# Nanobody substitutions against sporulation protein YabP

The target was sporulation protein YabP from Eubacteriales, possibly a single domain of it.

Target sequence: MTDERKSSTKTPHSLILENRKLLTATGVSNVDSFDEDTIIAYTDLGEIVIKGKGLHISKLNLETGEMNLDGEINSVSYSENQSASTGFFSKLFK

Starting nanobody, numbered sequentially along the chain: QVQLQESGGGLVQAGGSLRLSCAASGSISSRDLMGWYRQAPGKQREFVAISQGGSTSPAGSVKGRFTISRDNAKNTVYLQMNSLEPEDTAVYYCNVQINRRQYWGQGTQVTVSA

Modelled complex:
Amino acid sequence: MTDERKSSTKTPHSLILENRKLLTATGVSNVDSFDEDTIIAYTDLGEIVIKGKGLHISKLNLETGEMNLDGEINSVSYSENQSASTGFFSKLFK
Amino acid sequence: QVQLQESGGGLVQAGGSLRLSCAASGSISSRDLMGWYRQAPGKQREFVAISQGGSTSPAGSVKGRFTISRDNAKNTVYLQMNSLEPEDTAVYYCNVQINRRQYWGQGTQVTVSA
Repeated sequence: MTDERKSSTKTPHSLILENRKLLTATGVSNVDSFDEDTIIAYTDLGEIVIKGKGLHISKLNLETGEMNLDGEINSVSYSENQSASTGFFSKLFK
Repeated sequence: QVQLQESGGGLVQAGGSLRLSCAASGSISSRDLMGWYRQAPGKQREFVAISQGGSTSPAGSVKGRFTISRDNAKNTVYLQMNSLEPEDTAVYYCNVQINRRQYWGQGTQVTVSA
């Protein structure tokens, strides 16, 4: 059982996107799937879907929840409508 | 329900090569995310390479030197390590993710001497 706060504070989910080429994410608990066009990962706020071209995961630390990826990033979205009470996201995603 | 057994570690001189193997006791689909991680003394376990469905992604620090591959018929994943440097010294762990569960091997020691 991995502790949630025993040795250090678990980093909340955040994203930093630089020049649409480098994405640094925190709060990533799993990589669900990946290829050069799509990366799907699980966070505390739901599944994040990253679409683009030539996507490559360059760093991944499942203990701290850090993920770095590079490539041409075209979109970043959350699936499953984490904010299901708002129809706005579902309309945009579908 | 999956057990992983790493092999192929050892002592090697800088510039040398090693090939790690990880045999799994259960079935591994090409869609199951598999990877290699390593942990040096005093450091966090760090990602080395992952593969899924024919796609691979090596860590930046080993890109061009390490190649992950898999043989699904043998339930085995490999890590070909070339141009080894002393900083590659670590315990190397095999990992597979099946249905969002992580399975880890016991690790194999790789030591690179100058």

All structures and binding effects were computed with a model, and none was measured.

## 1. T56N

T56N was predicted to impair binding severely. The binder's CDR2 residue Thr56 had only grazed target Phe34, and with asparagine the complex could not be modelled reliably. So slight a contact did not explain the loss. The starting design remained the baseline.

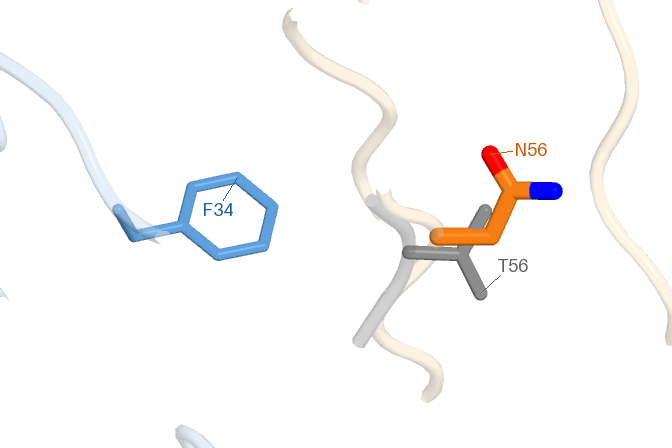
T56N, overlaid on the baseline pose near target Phe34, with the old side chain in gray, the new in orange and target residues in blue. The close-ups each come from a single predicted structure, whose polar contacts are dashed; the text counts only contacts that most of the models share.

## 2. S55L

Predicted binding was weaker with S55L, and the baseline was kept. In CDR2, both serine and leucine lay against target Phe34 and Asp35. Leucine reached no new partner, and its hydrophobic bulk may have been a poor match for the charged aspartate.

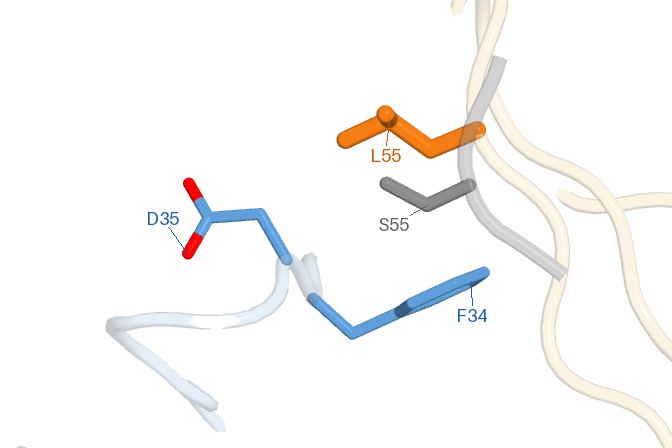
S55L beside target Phe34 and Asp35.

## 3. Q52N and S57R

Together, Q52N and S57R came out far behind in the prediction. In the baseline's CDR2, Gln52 hydrogen-bonded to the backbone of target Asp32 and Phe34, while Ser57 touched Phe34 and bonded to the backbone of target Ile57. The variant had no dependable pose. Asparagine may have been too short or arginine too large, but their effects could not be separated.

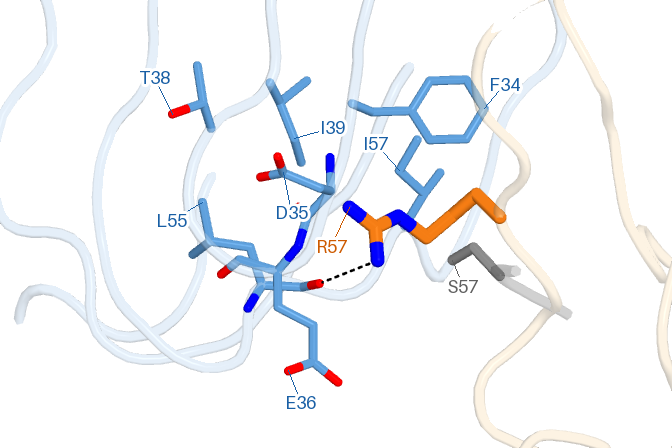
S57R among target residues including Phe34, Asp35, Leu55 and Ile57.

## 4. S57V and Q97M

The pair S57V and Q97M was predicted to destabilize the complex greatly. Valine removed the binder's Ser57 hydroxyl. Methionine removed the CDR3 Gln97 amide, which had hydrogen-bonded to target Asn30 and the backbone of Val31. No reliable arrangement emerged to show which change mattered.

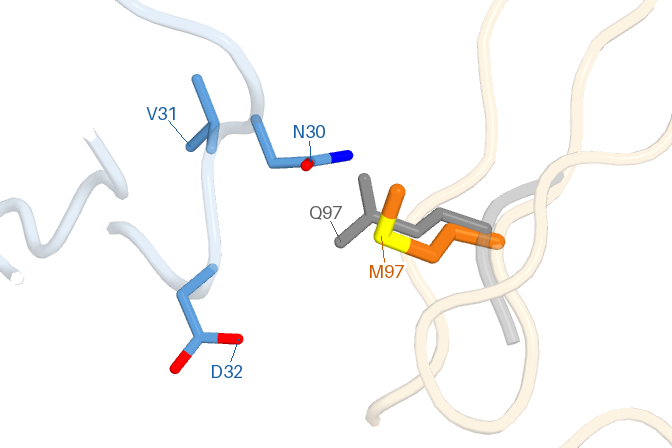
Q97M, overlaid on the baseline pose near target Asn30, Val31 and Asp32.

## 5. S57L, P58Q and Q102L

With S57L, P58Q and Q102L, predicted binding was much weaker. Besides the binder's Ser57, this variant replaced Pro58, whose backbone bonded to target His56, and CDR3 Gln102, which brushed target Asn30 and Leu62. Its placement was uncertain, and it shared the loss of Ser57 with the previous two variants.

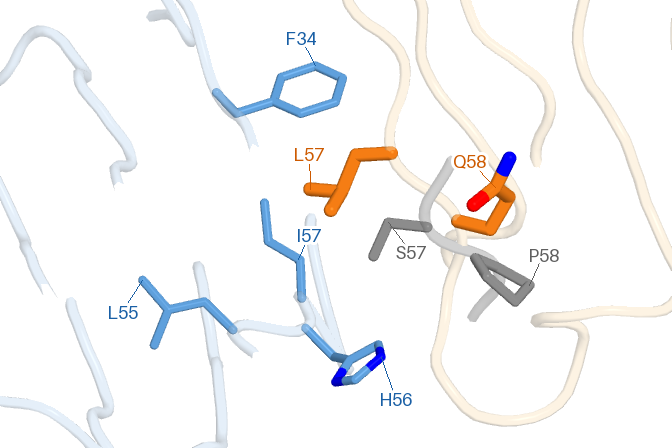
S57L and P58Q near target Phe34, Leu55, His56 and Ile57.

## 6. S57V

S57V alone was predicted to impair binding heavily, again leaving no trustworthy pose. It was therefore sufficient to account for variant 4. Valine cannot reproduce serine's side-chain hydrogen bond to the target Ile57 backbone, and its branch may have crowded the site.

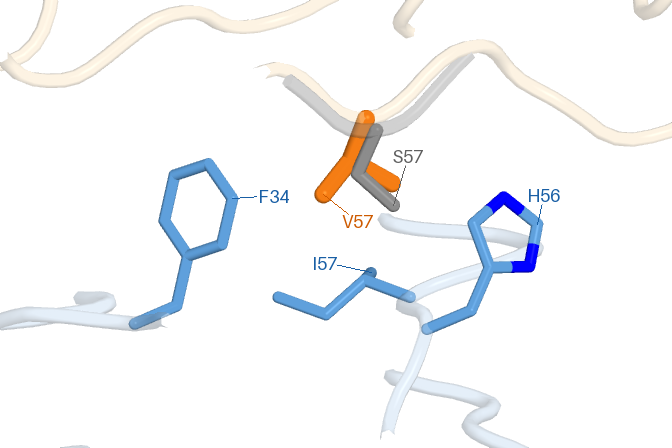
S57V, overlaid on the baseline pose near target Phe34, His56 and Ile57.

## 7. S51I

S51I was predicted to improve binding and became the baseline. Both side chains at this CDR2 position made only marginal contact with target Phe34, although the binder's Arg100 now met target Asn30. The benefit was possibly indirect: β-branched residues favor extended backbones, so isoleucine may have steadied the segment leading into the binder's Gln52.

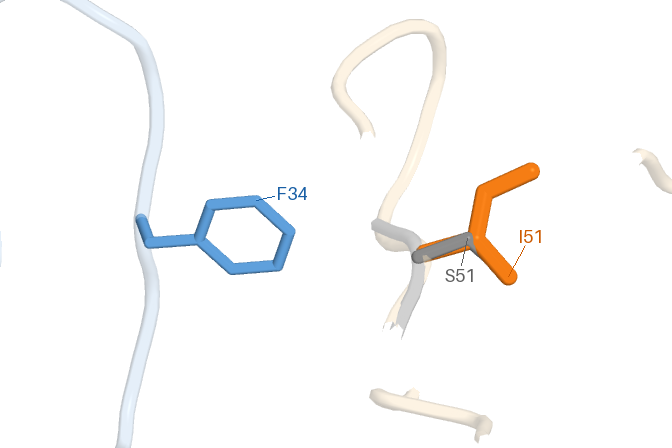
S51I near target Phe34.

## 8. P58S and Q97L

Combining P58S with Q97L was predicted to stabilize the complex, and both were carried forward. Binder position 58 kept its backbone hydrogen bond to target His56. Leu97 in CDR3 gave up glutamine's contacts with target Asn30 and Val31 and settled against target Leu62.

Elsewhere, the binder's Ile50 and Ser57 gained contact with target Ile57, while Ser57 left target Phe34 and binder Gln44 lost its bond to target Asn61. The hydrophobic leucine pairing was a plausible source of the gain, though neither substitution was tested alone.

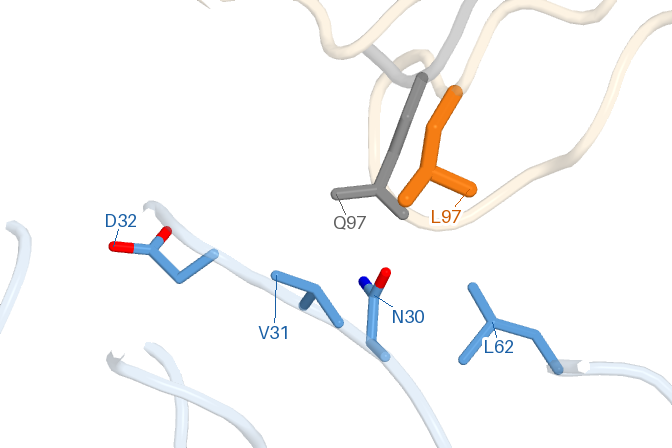
Q97L with target Asn30, Val31, Asp32 and Leu62.

## 9. S57T

Predicted binding was sharply reduced by S57T, so the baseline stood. The binder's serine had nestled against target Ile57 and bonded to its backbone, whereas the threonine variant could not be placed with confidence. Since threonine retains a hydroxyl, the result suggested that even one extra methyl group was hard to accommodate.

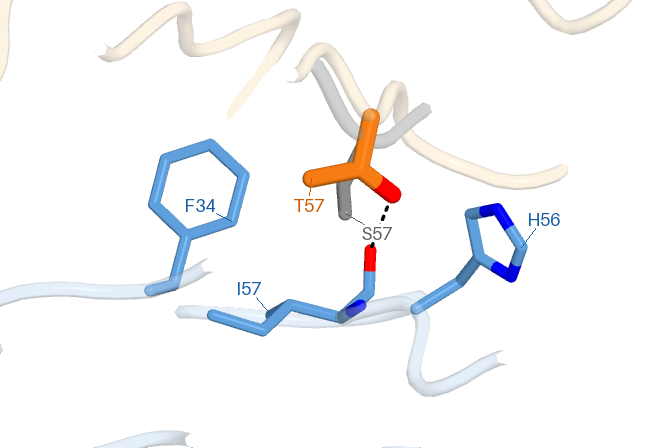
S57T near target Phe34, His56 and Ile57.

## 10. I51T and Y103R

I51T with Y103R left predicted binding essentially unchanged and was not adopted. Binder Thr51 skimmed target Phe34 as isoleucine had, and CDR3 position 103 made no lasting contact with either side chain. The binder's Leu97 added a contact with target Asn30. Threonine is also β-branched, which fitted a structural role for position 51, although the two substitutions could have offset each other.

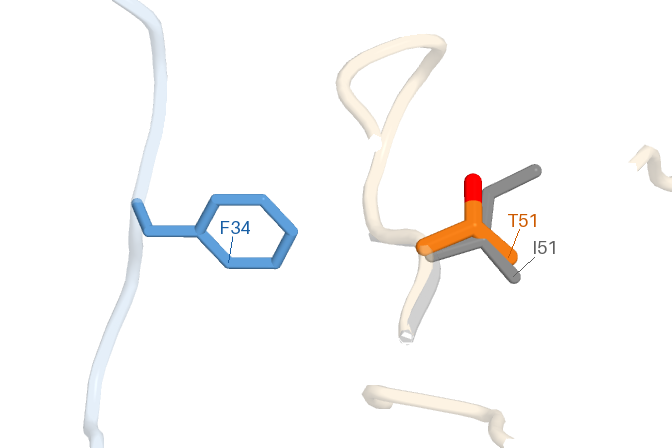
I51T near target Phe34.

## 11. S57D, S58N and A59V

The CDR2 variant carrying S57D, S58N and A59V came out far behind the baseline in the prediction. Binder Asp57 kept the bond to the target Ile57 backbone, touched target Phe34 and gained a bond to target His56. Binder Asn58 retained its backbone bond, and Val59 remained peripheral.

The binder's Gln52 also gained bonds to the target backbone, but binder Leu33, Phe47 and Ile50 lost contact with target Phe34, Lys59 and Ile57, respectively. The added hydrogen bonds may not have repaid the lost packing and the cost of burying a charge.

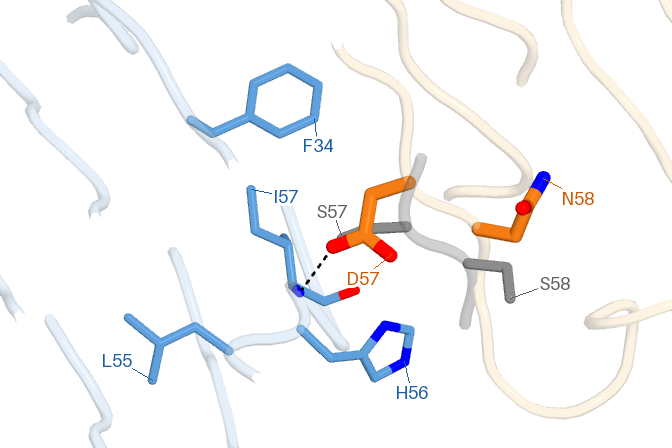
S57D and S58N near target Phe34, Leu55, His56 and Ile57.

## 12. I28V, L33I and Y103R

Predicted binding was stronger with I28V, L33I and Y103R, and this variant became the baseline. Only binder position 33, in CDR1, consistently touched the target, with isoleucine covering Val31 and Phe34 as leucine had. Binder Ile50 lost its contact with target Ile57. Isoleucine may have fitted the hydrophobic pair better, but the contacts did not explain the gain or single out a substitution.

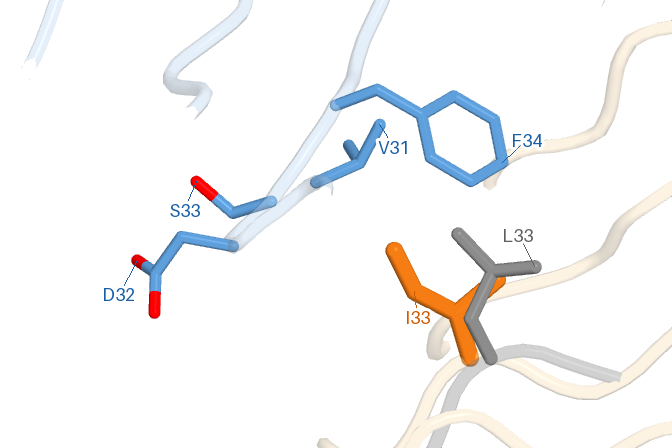
L33I against target Val31, Asp32, Ser33 and Phe34.

## 13. Q102M

Q102M was predicted to destabilize the complex substantially and was not kept. The baseline's CDR3 Gln102 rested against target Leu62, as did methionine, so the contacts offered no explanation. A polar amide may have suited this spot near the target's Glu63 better.

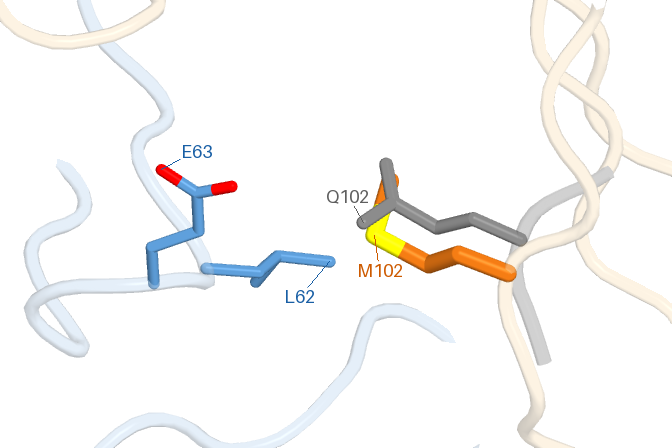
Q102M near target Leu62 and Glu63.

## 14. S58N

With S58N, predicted binding was about the same, and the baseline was retained. The binder's backbone bond to target His56 disappeared, leaving only faint contact with target Ile57 and Ser58. That bond thus appeared dispensable, and S58N seemed an unlikely main cause of the loss in variant 11.

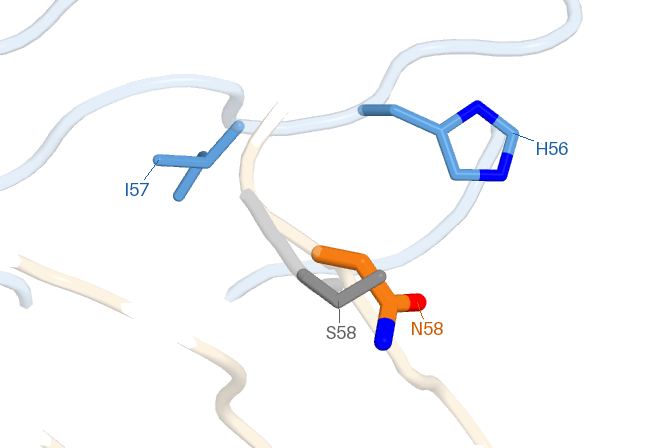
S58N near target His56 and Ile57.

## 15. S57T

On the current baseline, S57T was predicted to impair binding strongly. This time a pose was obtained, in which binder Thr57 kept the bond to the target Ile57 backbone and also touched target Phe34. However, binder Phe47 lost contact with target Ile57, and binder Ser58 lost its bond to target His56. The extra methyl group probably displaced neighboring parts of the interface.

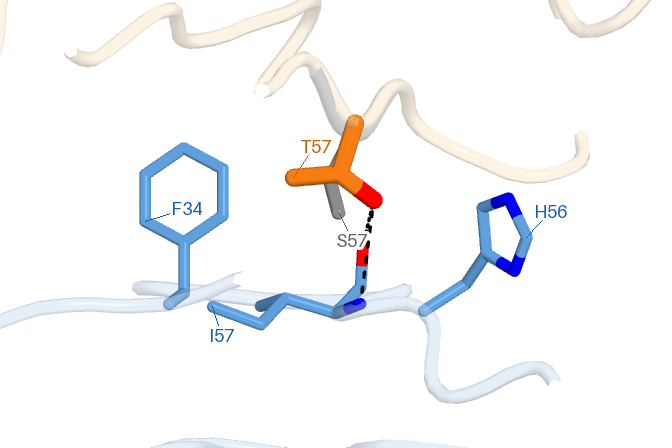
S57T with target Phe34, His56 and Ile57.

## 16. R101Q and Q102R

Predicted binding was greatly reduced by R101Q and Q102R, and the baseline stood. In CDR3, Arg101 had been just within reach of target Asn30, and Gln102 had lain against target Leu62. Exchanging them preserved net charge but yielded no credible pose. This was consistent with a preference for Gln102, without isolating it.

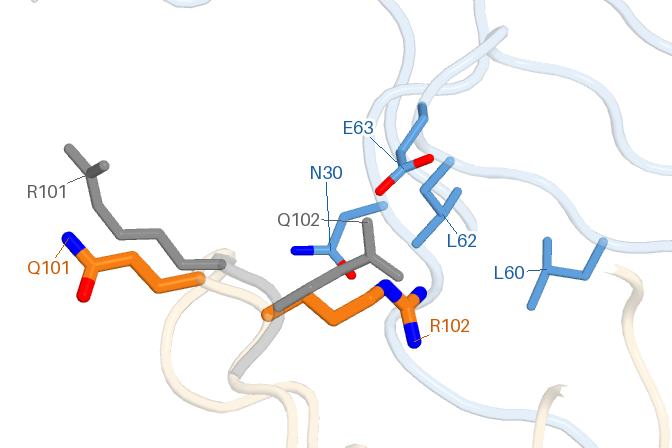
R101Q and Q102R, overlaid on the baseline pose near target Asn30, Leu60, Leu62 and Glu63.

## Final design and target preferences

Variant 12 was the best overall and came out far ahead of the starting design in the prediction, with a confidently modelled interface. It carried I28V, L33I, S51I, P58S, Q97L and Y103R.

Final sequence: QVQLQESGGGLVQAGGSLRLSCAASGSVSSRDIMGWYRQAPGKQREFVAIIQGGSTSSAGSVKGRFTISRDNAKNTVYLQMNSLEPEDTAVYYCNVLINRRQRWGQGTQVTVSA

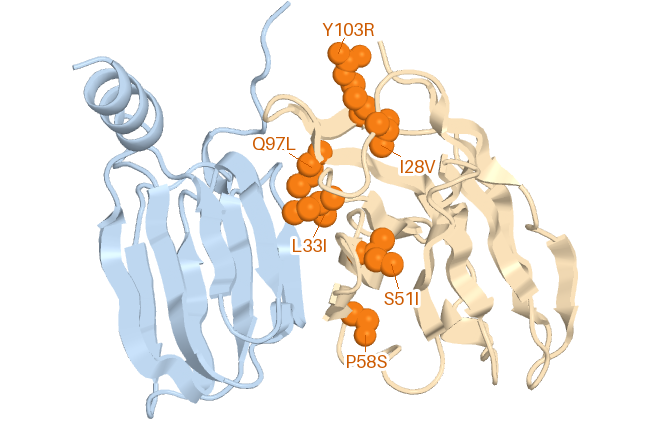
The final complex, with the target in pale blue, the binder in pale orange and side chains that differ from the start as orange spheres.

The predictions favored hydrophobic cover for the target's strands, with binder Ile33 on Val31 and Phe34, Ile50 on Phe34, and framework Phe47 along target Ile57 to Leu60. Binder Leu97 and Gln102 met the target's loop residue Leu62. Polar anchors came from binder Gln52, bonded to the backbone of target Asp32 and Phe34, and binder Arg100, bonded to target Asn30 and Tyr42.

The clearest preference was for serine at binder position 57, small and able to bond to the target Ile57 backbone. Every variant that replaced it fell far behind in the prediction. Binder position 51 appeared to suit a β-branched residue, and position 58 tolerated proline, serine or asparagine. The predictions argued against leucine at binder position 55, asparagine at 56, methionine at 102 and any enlargement of Ser57, even one that added hydrogen bonds.